Client: The target is a Mn2+-dependent serine/threonine protein kinase from Sulfolobaceae, or possibly one domain of it: MLKDKFFKPVRLYRDPHVAVEIVAELAASRLGSLAGFPVIEVELADLDGRKGIIMEYLPEKATKHSINISEIMEALAFEEVILNVDLKEEHVLAKNGKAYIIDHGHSFNAWKPLYFIQEIVSKRVTRFNLWSDKESFLRGVEKINSIDEKEVRKVVGEAVNDVVSFEVCKLFDDKLAKETIEISSRIFSFRKSILLSLF

The starting binder is a nanobody, numbered sequentially rather than by an antibody scheme: QVQLQESGGGLVQAGGSLRLSCAASAALSDIDDVGWYRQAPGKERAAAAAADSDGYTDAADSVKGRFTISRDNAKNTVYLQMNSLKPEDTAVYYCAALIGRGWGLLYWGQGTQVTVSS

This is the structural model for those sequences.
């Protein structure tokens, strides 16, 4: 029973980006954890034939007084590097005073045609600043510098393979899977190269 | 804290039709995803049809073309129109709703029996 878990079902819209969205969620969770950012862990789940992702239930809205506020402030660099265009204050939740960032379904190339990515990829994109400041952002950049492009490609590739194996979306074929890996990796590498200018 | 109540089940002859209703309690503007699930005797519960808040729907292959899910947000009610019923559609039918936007908590009704006789 998933009483104590949040669930996000795969969207019913007939578009392969319903799968790209799930890849983005998994990749953001796994890369964020790898780099030491407070991003919630998510897992694929099948609820009696309804597919989606789950995460731990977080009963509270986070505030700037969270126990780990310094890690939240650093994470603005992470949210910028993954091109998260939909980061909002309500996406920072808490349990026992410890805060986590949720909902990365619009990060990387999810729901973004290439022409739009080209338009925004050199710009600051987050809508909420995570209560951050310059020093905290720079500490976030240092954490991201420890991740090379090969590791990003590996993590995204594993997320893509998981989504394909889980049969999330029939329209998400091998060609789109390979494109997702390539585009997401290139977004990360490019944004990493300009990250100091995005605060 | 959200309650879901199914109705409209019963006994019907093969080839017939039934419409199931699922009335939701308060806070229904927050319902994102809804679905109908069924559990036949001796089997695991399985999704039959789903609808999201954008009006997109899907149905299991075994019922596609015969079952249609819909929602009436003004009445806080979800429907399952079941046509061309077969004896293998005999099951307890459960309504489920995801409360929250995007990420949410899943709530279940208590079920309504549908029996399709030959």
């Amino acid at each position: 029973m998933l009483k104590d878990k949040f669930f996000k079902p795969v969207r019913l819209y007939r578009d392969p980006h319903v799968a790209v969205e799930i890849v983005a969620e998994l990749a953001a969770s796994r890369l964020g954890s790898l780099a030491g950012f407070p991003v919630i862990e998510v897992e694929l789940a099948d609820l009696d034939g309804r597919k989606g992702i789950i995460m731990e239930y977080l009963p509270e809205k986070a505030t700037k007084h969270s126990i780990n506020i310094s890690e939240i402030m650093e994470a603005l660099a992470f949210e910028e590097v993954i091109l998260n265009v939909d980061l909002k204050e309500e996406h920072v939740l808490a349990k026992n005073g410890k805060a986590y960032i949720i909902d990365h379904g619009h990060s990387f190339n999810a729901w973004k045609p290439l022409y739009f990515i080209q338009e925004i990829v050199s710009k600051r994109v987050t809508r909420f600043n995570l209560w951050s400041d310059k020093e905290s952002f720079l500490r976030g950049v240092e954490k991201i510098n420890s991740i090379d492009e090969k590791e990003v490609r590996k993590v995204v590739g594993e997320a893509v393979n998981d989504v394909v194996s889980f049969e999330v979306c029939k329209l998400f074929d091998d060609k789109l899977a390979k494109e997702t890996i390539e585009i997401s990796s290139r977004i990360f590498s490019f944004r990493k190269s300009i990250l100091l200018s995005l605060f | 804290q959200v309650q879901l109540q199914e109705s409209g089940g019963g006994l019907v002859q093969a080839g017939g039709s039934l419409r199931l209703s699922c009335a939701a309690s308060a806070a229904l503007s927050d319902i994102d995803d809804v679905g109908w699930y069924r559990q036949a005797p001796g089997k695991e519960r399985a999704a039959a049809a789903a609808a999201d808040s954008d009006g997109y729907t899907d149905a299991a292959d075994s019922v596609k073309g015969r079952f249609t899910i819909s929602r009436d947000n003004a009445k806080n009610t979800v429907y399952l129109q079941m046509n061309s019923l077969k004896p293998e559609d005999t099951a307890v039918y459960y309504c489920a709703a995801l409360i929250g936007r995007g990420w949410g908590l899943l709530y279940w009704g208590q079920g309504t029996q549908v029996t399709v006789s030959s």

Where do they meet?

Consultant: All structures and binding effects here come from computation, not experiment. The site covers the target's strand residues Lys5 to Pro9, Leu47, Arg50 and Ile53 to Met55, plus loop residues including Leu12, Tyr13, Asp48 and Tyr57. The binder's CDR3 lies along the target's Phe6 and Phe7, CDR2 faces Leu12 and Tyr13, CDR1 reaches Pro9 and Arg50, and the framework meets Asp48.

Client: Would Asp33Glu/Asp58Ile/Leu98Ile compromise the binder's hold?

Consultant: Yes, the predicted hold is far weaker. In CDR1, Glu33 keeps the salt bridge to the target's Arg50 but leaves Pro9. In CDR2, Ile58 trades a salt bridge with the target's Arg14 for contact with Leu12. In CDR3, Ile98 still rests on the target's Phe7 and Pro9. The binder's Asp54 gains a hydrogen bond to the target's Tyr13, and its Leu106 reaches the target's Leu47. The lost charge pair may outweigh these gains, though no edit is isolated.

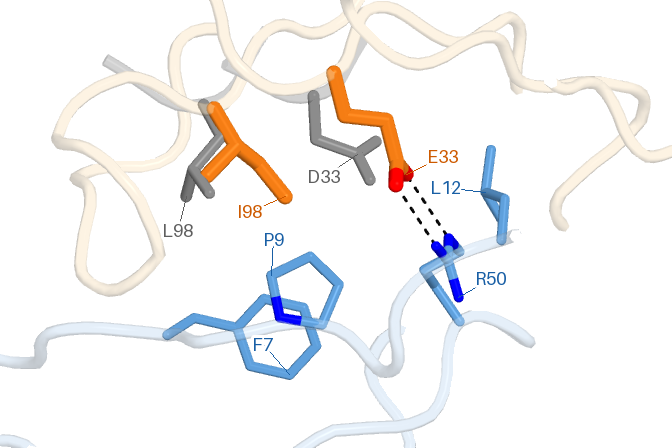
Asp33Glu and Leu98Ile near the target's Phe7, Pro9, Leu12 and Arg50, with old side chains gray, new ones orange and target residues blue. Throughout, dashed lines are the polar contacts of just the one model drawn; some don't hold up in repeat predictions, and the text doesn't count them.

Client: How does Asp33Tyr/Tyr56Gln stack up against the starting design?

Consultant: Far behind in predicted binding, with no reliable bound structure. Tyrosine cannot replace Asp33's salt bridge to the target's Arg50, and glutamine lacks the ring that CDR2's Tyr56 lays against the target's Leu12 and Tyr13. Either loss could matter.

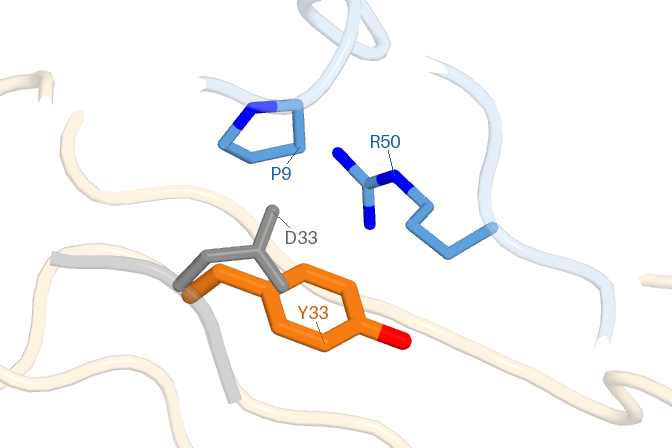
Asp33Tyr beside the target's Pro9 and Arg50.

Client: What does Asp33Glu/Ala50Phe/Leu98Ile do to binding?

Consultant: It strengthens predicted binding and becomes the best design so far. Glu33 keeps both the target's Pro9 and the Arg50 salt bridge, and Ile98 stays on Phe7 and Pro9. In CDR2, Phe50 offers the target's Arg50 a broad ring where alanine offered a methyl group. The binder's Leu106 reaches the target's Leu47, and its Lys64 no longer sits near the similarly charged target Arg14. The contrast with the first round points to adding Phe50, keeping Asp58, or both.

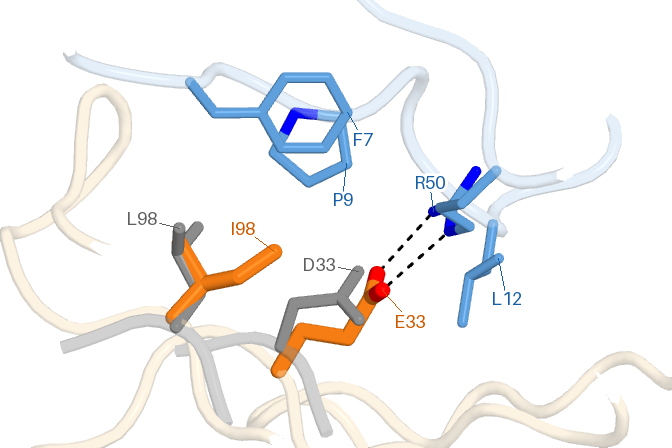
Asp33Glu and Leu98Ile with the target's Phe7, Pro9, Leu12 and Arg50.

Client: Building on that, which way does Trp103Asn/Gly104Val move binding?

Consultant: Sharply downward in the prediction, and no convincing complex forms. The binder's Trp103 nestles among the target's Phe6, Phe7, Lys8, Val42, Ile53, Ile54, Met55 and Asp103, a largely hydrophobic patch that asparagine is probably too small and polar to cover. Valine may also disturb the backbone hydrogen bond between Gly104 and the target's Phe7.

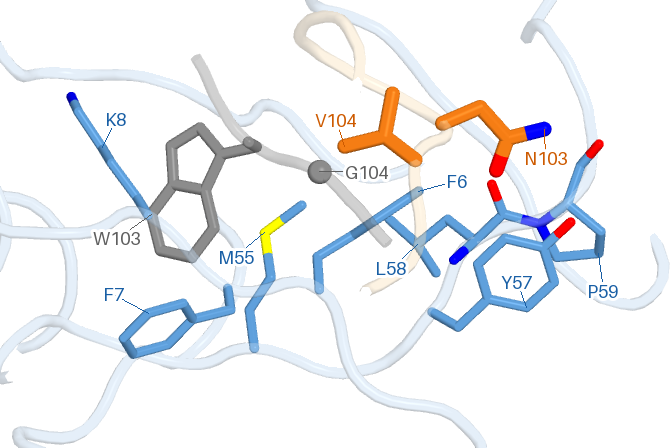
Trp103Asn/Gly104Val laid onto the earlier design's pose, near the target's Phe6, Phe7, Lys8, Met55 and Tyr57.

Client: Estimate whether Asp52Trp/Tyr56Phe/Gly102Asp improves, impairs or maintains binding.

Consultant: It is predicted to impair binding severely, leaving the binder's placement uncertain. The edits add bulk where Asp52 meets the target's Leu12, remove Tyr56's hydroxyl, and put a charge where CDR3's Gly102 brushes the target's Phe7 to Pro9. Their effects cannot be separated here.

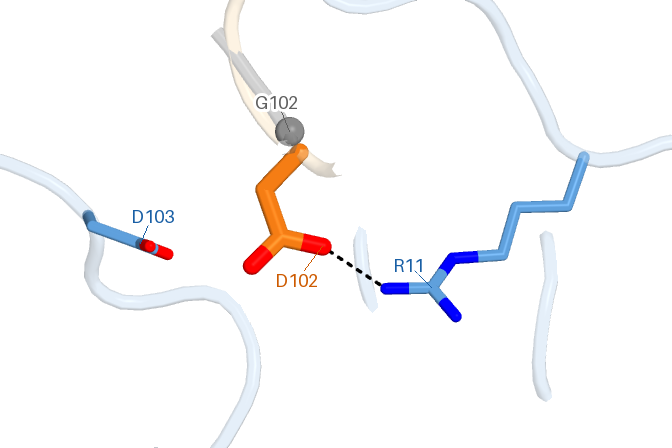
Gly102Asp with the target's Arg11 and Asp103.

Client: Is Glu33Tyr/Phe50Glu/Leu105Trp a favourable change?

Consultant: No, it is predicted to be strongly unfavourable, with no dependable docking. The binder loses both Glu33's charge and Phe50's ring beside the target's Arg50, and a new acid at position 50 does not rescue it. Tryptophan may also crowd the spot where CDR3's Leu105 meets the target's Phe6 and Tyr57.

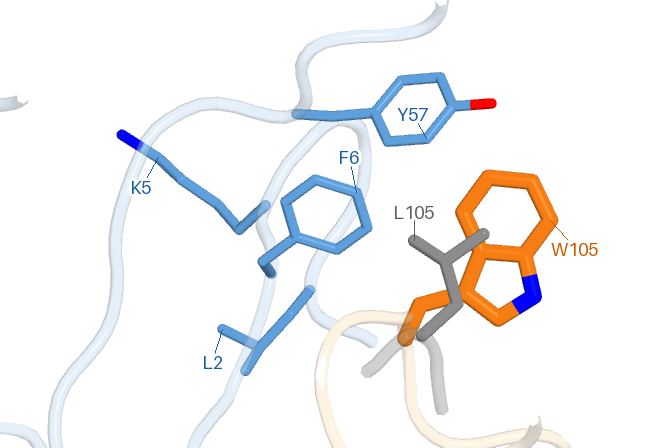
Leu105Trp laid onto the earlier design's pose, beside the target's Leu2, Lys5, Phe6 and Tyr57.

Client: Would Phe50Met/Gly104Val loosen the hold?

Consultant: Yes, greatly, according to the prediction, which finds no settled binding position. Methionine is hydrophobic but lacks Phe50's flat face against the target's Arg50. Valine at binder position 104 again features in a steep drop, suggesting that the close backbone approach to the target's Phe7 needs glycine's small size or flexibility.

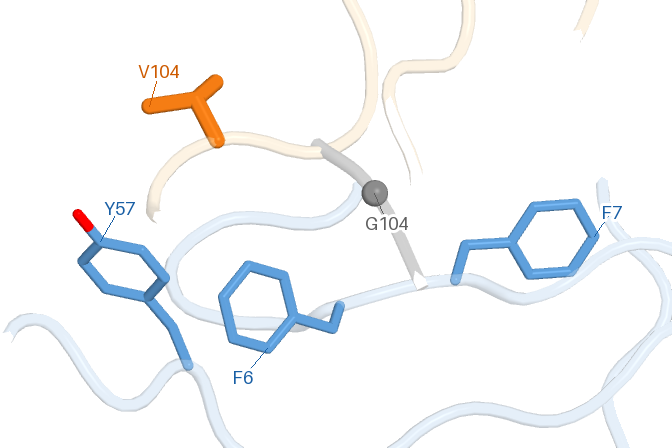
Gly104Val laid onto the earlier design's pose, near the target's Phe6, Phe7 and Tyr57.

Client: How does Asp52Ser/Gly104Leu/Leu106Asn compare with the best design so far?

Consultant: It is predicted to fall far behind, without a trustworthy complex. Serine removes Asp52's charge beside the target's Leu12, leucine adds bulk at the backbone link to Phe7, and asparagine turns Leu106's hydrophobic contact with the target's Leu47 into a polar mismatch. Any of these might contribute.

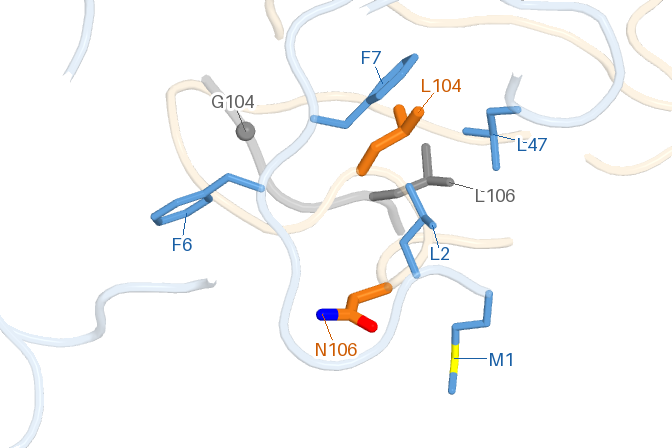
Gly104Leu and Leu106Asn laid onto the earlier design's pose, with the target's Met1, Leu2, Phe6, Phe7 and Leu47.

Client: What does Ile31Phe/Phe50Ala/Ile98Leu do?

Consultant: It weakens predicted binding. Binder position 31 makes no lasting contact either way, and Leu98 covers the target's Phe7 and Pro9 as isoleucine does. Ala50 touches the target's Leu12 instead of Arg50. The binder's Ala47 loses its packing against the target's Gly49, while its Asp54 gains a hydrogen bond to the target's Tyr13. Losing the ring on Arg50 is a plausible cause, but it is not isolated.

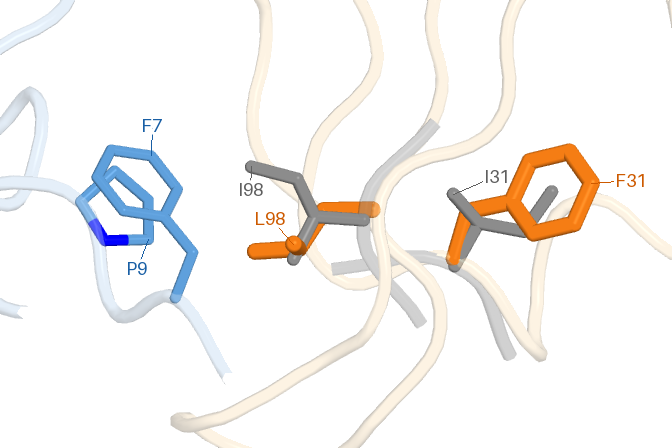
Ile98Leu and Ile31Phe, with the target's Phe7 and Pro9.

Client: In which direction does Phe50Tyr/Gly104Glu/Leu105Pro shift binding?

Consultant: Steeply downward in the prediction, with the bound arrangement unresolved. Tyrosine retains a ring for the target's Arg50, so the CDR3 edits seem likelier causes. Glutamate adds bulk and charge at the backbone link to the target's Phe7, while proline constrains the loop and removes the leucine facing Phe6 and Tyr57.

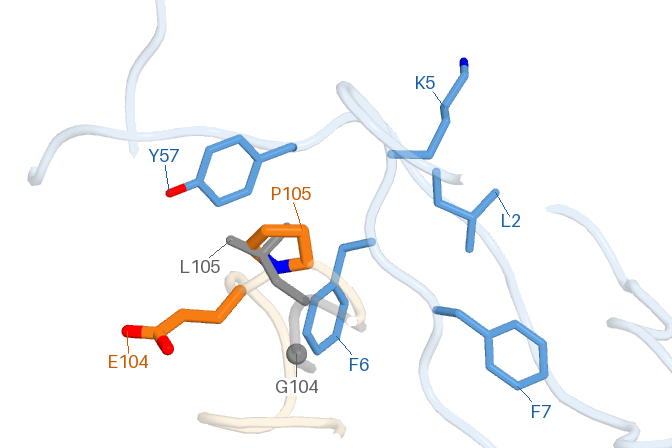
Leu105Pro and Gly104Glu near the target's Leu2, Lys5, Phe6, Phe7 and Tyr57.

Client: Does Asp52Asn alone improve, impair or maintain binding?

Consultant: It is expected to impair binding greatly, and no credible complex emerges. Asparagine is nearly the same size as aspartate, so packing against the target's Leu12 does not explain this. The carboxylate may help shape CDR2 or complement the positive charge on this face of the target.

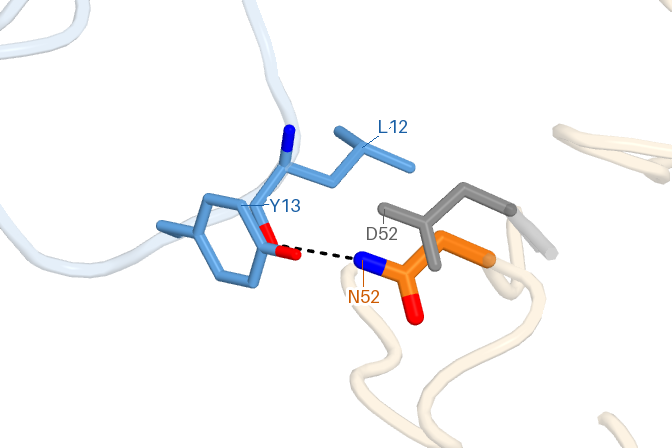
Asp52Asn beside the target's Leu12 and Tyr13.

Client: Is Phe50Trp/Gly102Leu/Leu105Lys favourable?

Consultant: No, the prediction is much worse and cannot place the binder reliably. Tryptophan enlarges the ring against the target's Arg50, and leucine adds bulk where Gly102 skims the target's strand. Lysine brings a charge to Leu105's hydrophobic contact with the target's Phe6 and Tyr57. Crowding and poor charge placement are both possible.

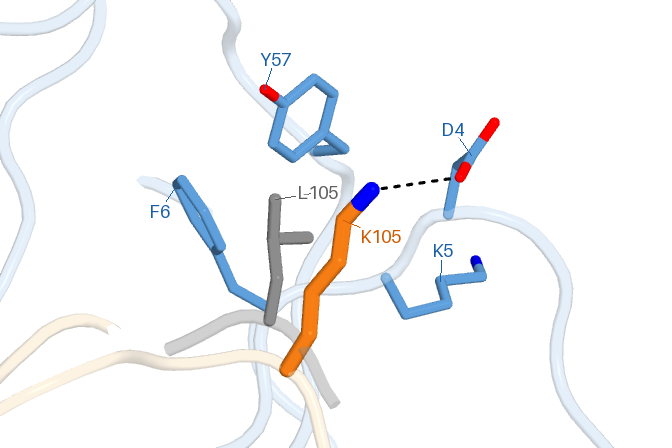
Leu105Lys with the target's Asp4, Lys5, Phe6 and Tyr57.

Client: Would Asp52Trp on its own compromise the hold?

Consultant: Yes, the predicted hold is far weaker, again with no clear docking. More hydrophobic surface beside the target's Leu12 brings no benefit, and this edit could suffice to explain the earlier triple variant containing it. Asparagine, serine and tryptophan all lack Asp52's charge, a better common explanation than size.

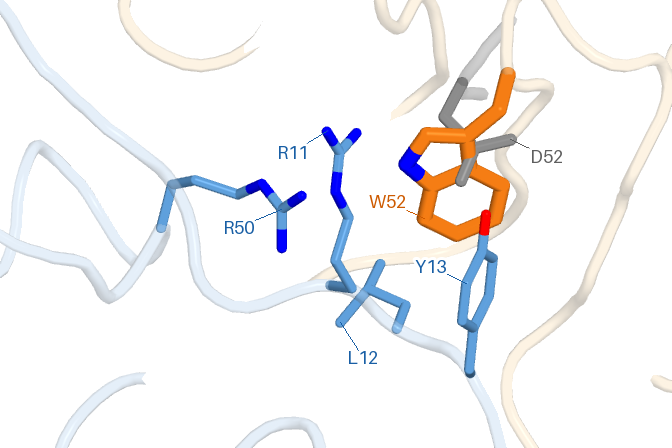
Asp52Trp near the target's Arg11, Leu12, Tyr13 and Arg50.

Client: How does Trp103Glu stack up?

Consultant: Far behind in predicted binding, with no stable placement. This isolates the binder's Trp103. Glutamate probably cannot replace its ring among the target's Phe6, Phe7, Val42, Ile53 and Met55, and burying an acid near the target's Asp103 could add a penalty.

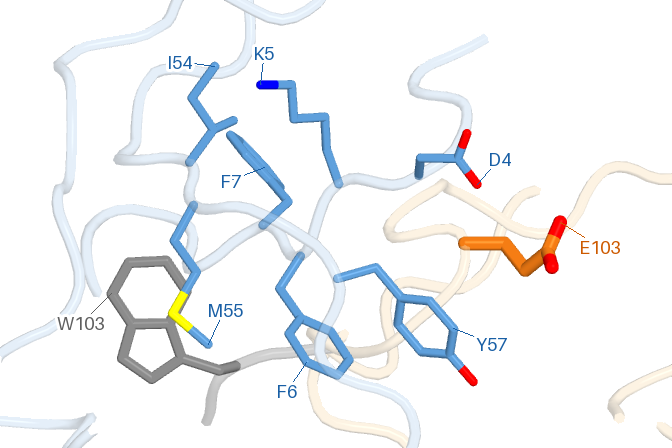
Trp103Glu laid onto the earlier design's pose, near the target's Phe6, Phe7, Ile54, Met55 and Tyr57.

Client: What does Asp32Leu do to binding?

Consultant: It strengthens predicted binding and is carried forward as the best design so far. CDR1's Asp32 has no consistent contact with the target, whereas Leu32 settles against the target's Pro9. A nonpolar side chain probably suits that ring better than a carboxylate.

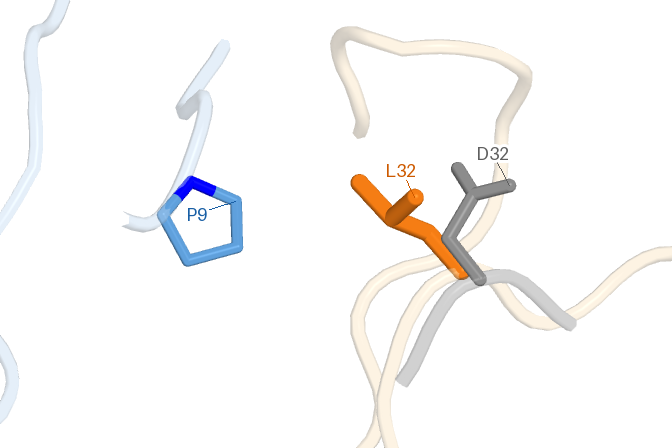
Asp32Leu beside the target's Pro9.

Client: From there, which way does Ala51Ile/Leu106Ile take binding?

Consultant: Upward in the prediction, so both edits are kept. In CDR2, position 51 only grazes the target's Leu12, before and after. In CDR3, Leu106 by now only skims the target's Leu47, while Ile106 sits against both Leu47 and Phe7. Its different branching may fit better, though Ile51 could also contribute.

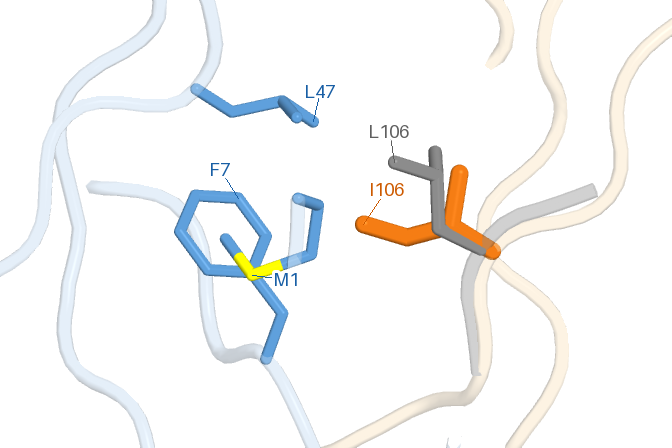
Leu106Ile with the target's Met1, Phe7 and Leu47.

Client: Estimate whether Glu33Asp improves, impairs or maintains binding.

Consultant: It likely maintains predicted binding, and Glu33 stays. Both acids touch the target's Pro9 and form a salt bridge with Arg50, so charge seems to matter more than length. The binder's Asp52 gains a hydrogen bond to the backbone of the target's Leu12, and its Trp108 reaches the target's Leu47, without a clear net benefit.

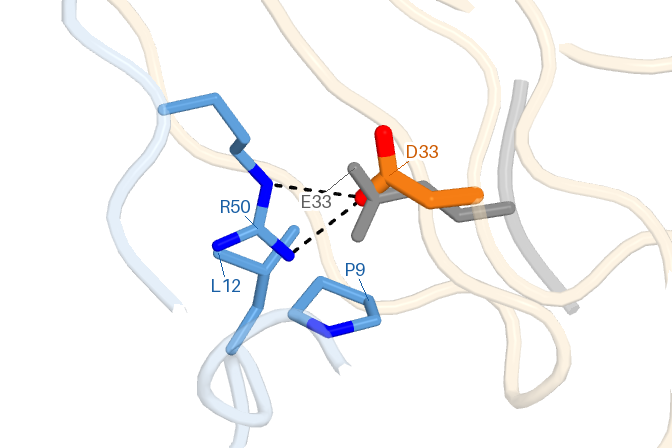
Glu33Asp near the target's Pro9, Leu12 and Arg50.

Client: Is Tyr56Lys/Ile106Asp a favourable change?

Consultant: No, it is predicted to be highly unfavourable, yielding no convincing complex. Both edits put charges into largely nonpolar contacts, Tyr56's with the target's Leu12 and Tyr13, and Ile106's with Phe7 and Leu47. Either could account for the drop.

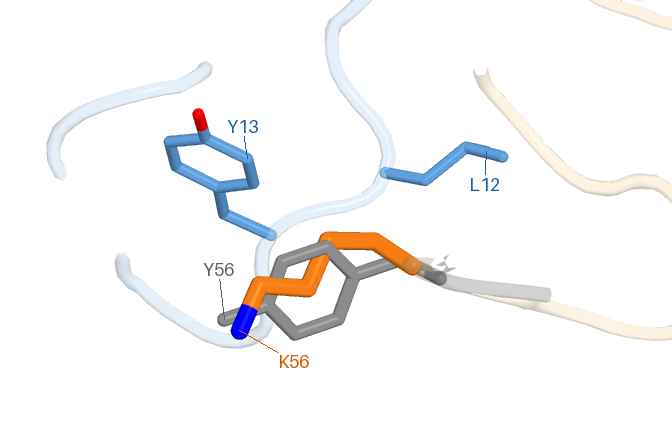
Tyr56Lys beside the target's Leu12 and Tyr13.

Client: Which design comes out best overall?

Consultant: The one carrying Asp32Leu/Asp33Glu/Ala50Phe/Ala51Ile/Leu98Ile/Leu106Ile, with a confidently modelled interface and far better predicted binding than the start: QVQLQESGGGLVQAGGSLRLSCAASAALSDILEVGWYRQAPGKERAAAAFIDSDGYTDAADSVKGRFTISRDNAKNTVYLQMNSLKPEDTAVYYCAAIIGRGWGLIYWGQGTQVTVSS

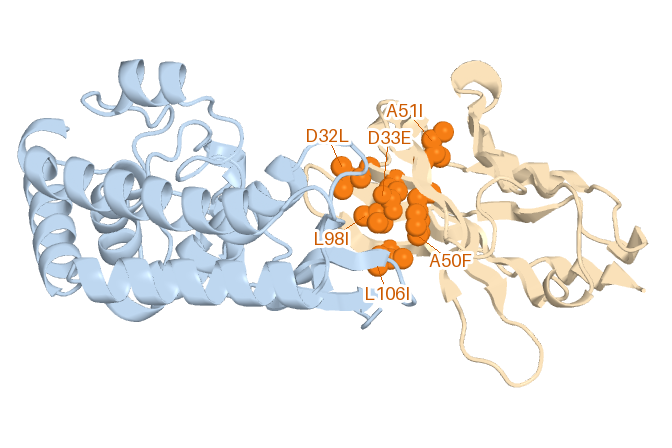
The final complex, with the target pale blue, the binder pale orange and side chains that differ from the start as orange spheres.

Client: What does this target want from a binder?

Consultant: The predictions favour a hydrophobic CDR3 along the target's Phe6 to Pro9. That means Trp103 in the nonpolar patch, Gly104 for the backbone hydrogen bond, and aliphatic side chains at 98, 105 and 106. In CDR1, they favour leucine at 32 and either acid at 33 for the target's Arg50. In CDR2, they favour Asp52, Phe50 against the target's Arg50, and Tyr56 against Leu12 and Tyr13. The framework's Tyr37, Arg45 and Ala47 meet the target's Asp48 but are never varied.

Single edits argue most clearly against replacing the binder's Asp52 or Trp103. Combined edits also suggest avoiding side chains at 102 or 104, charges at 56, 105 or 106, and loss of the acid at 33 or 58. The predictions favour keeping these contacts and adding modest hydrophobic packing around them.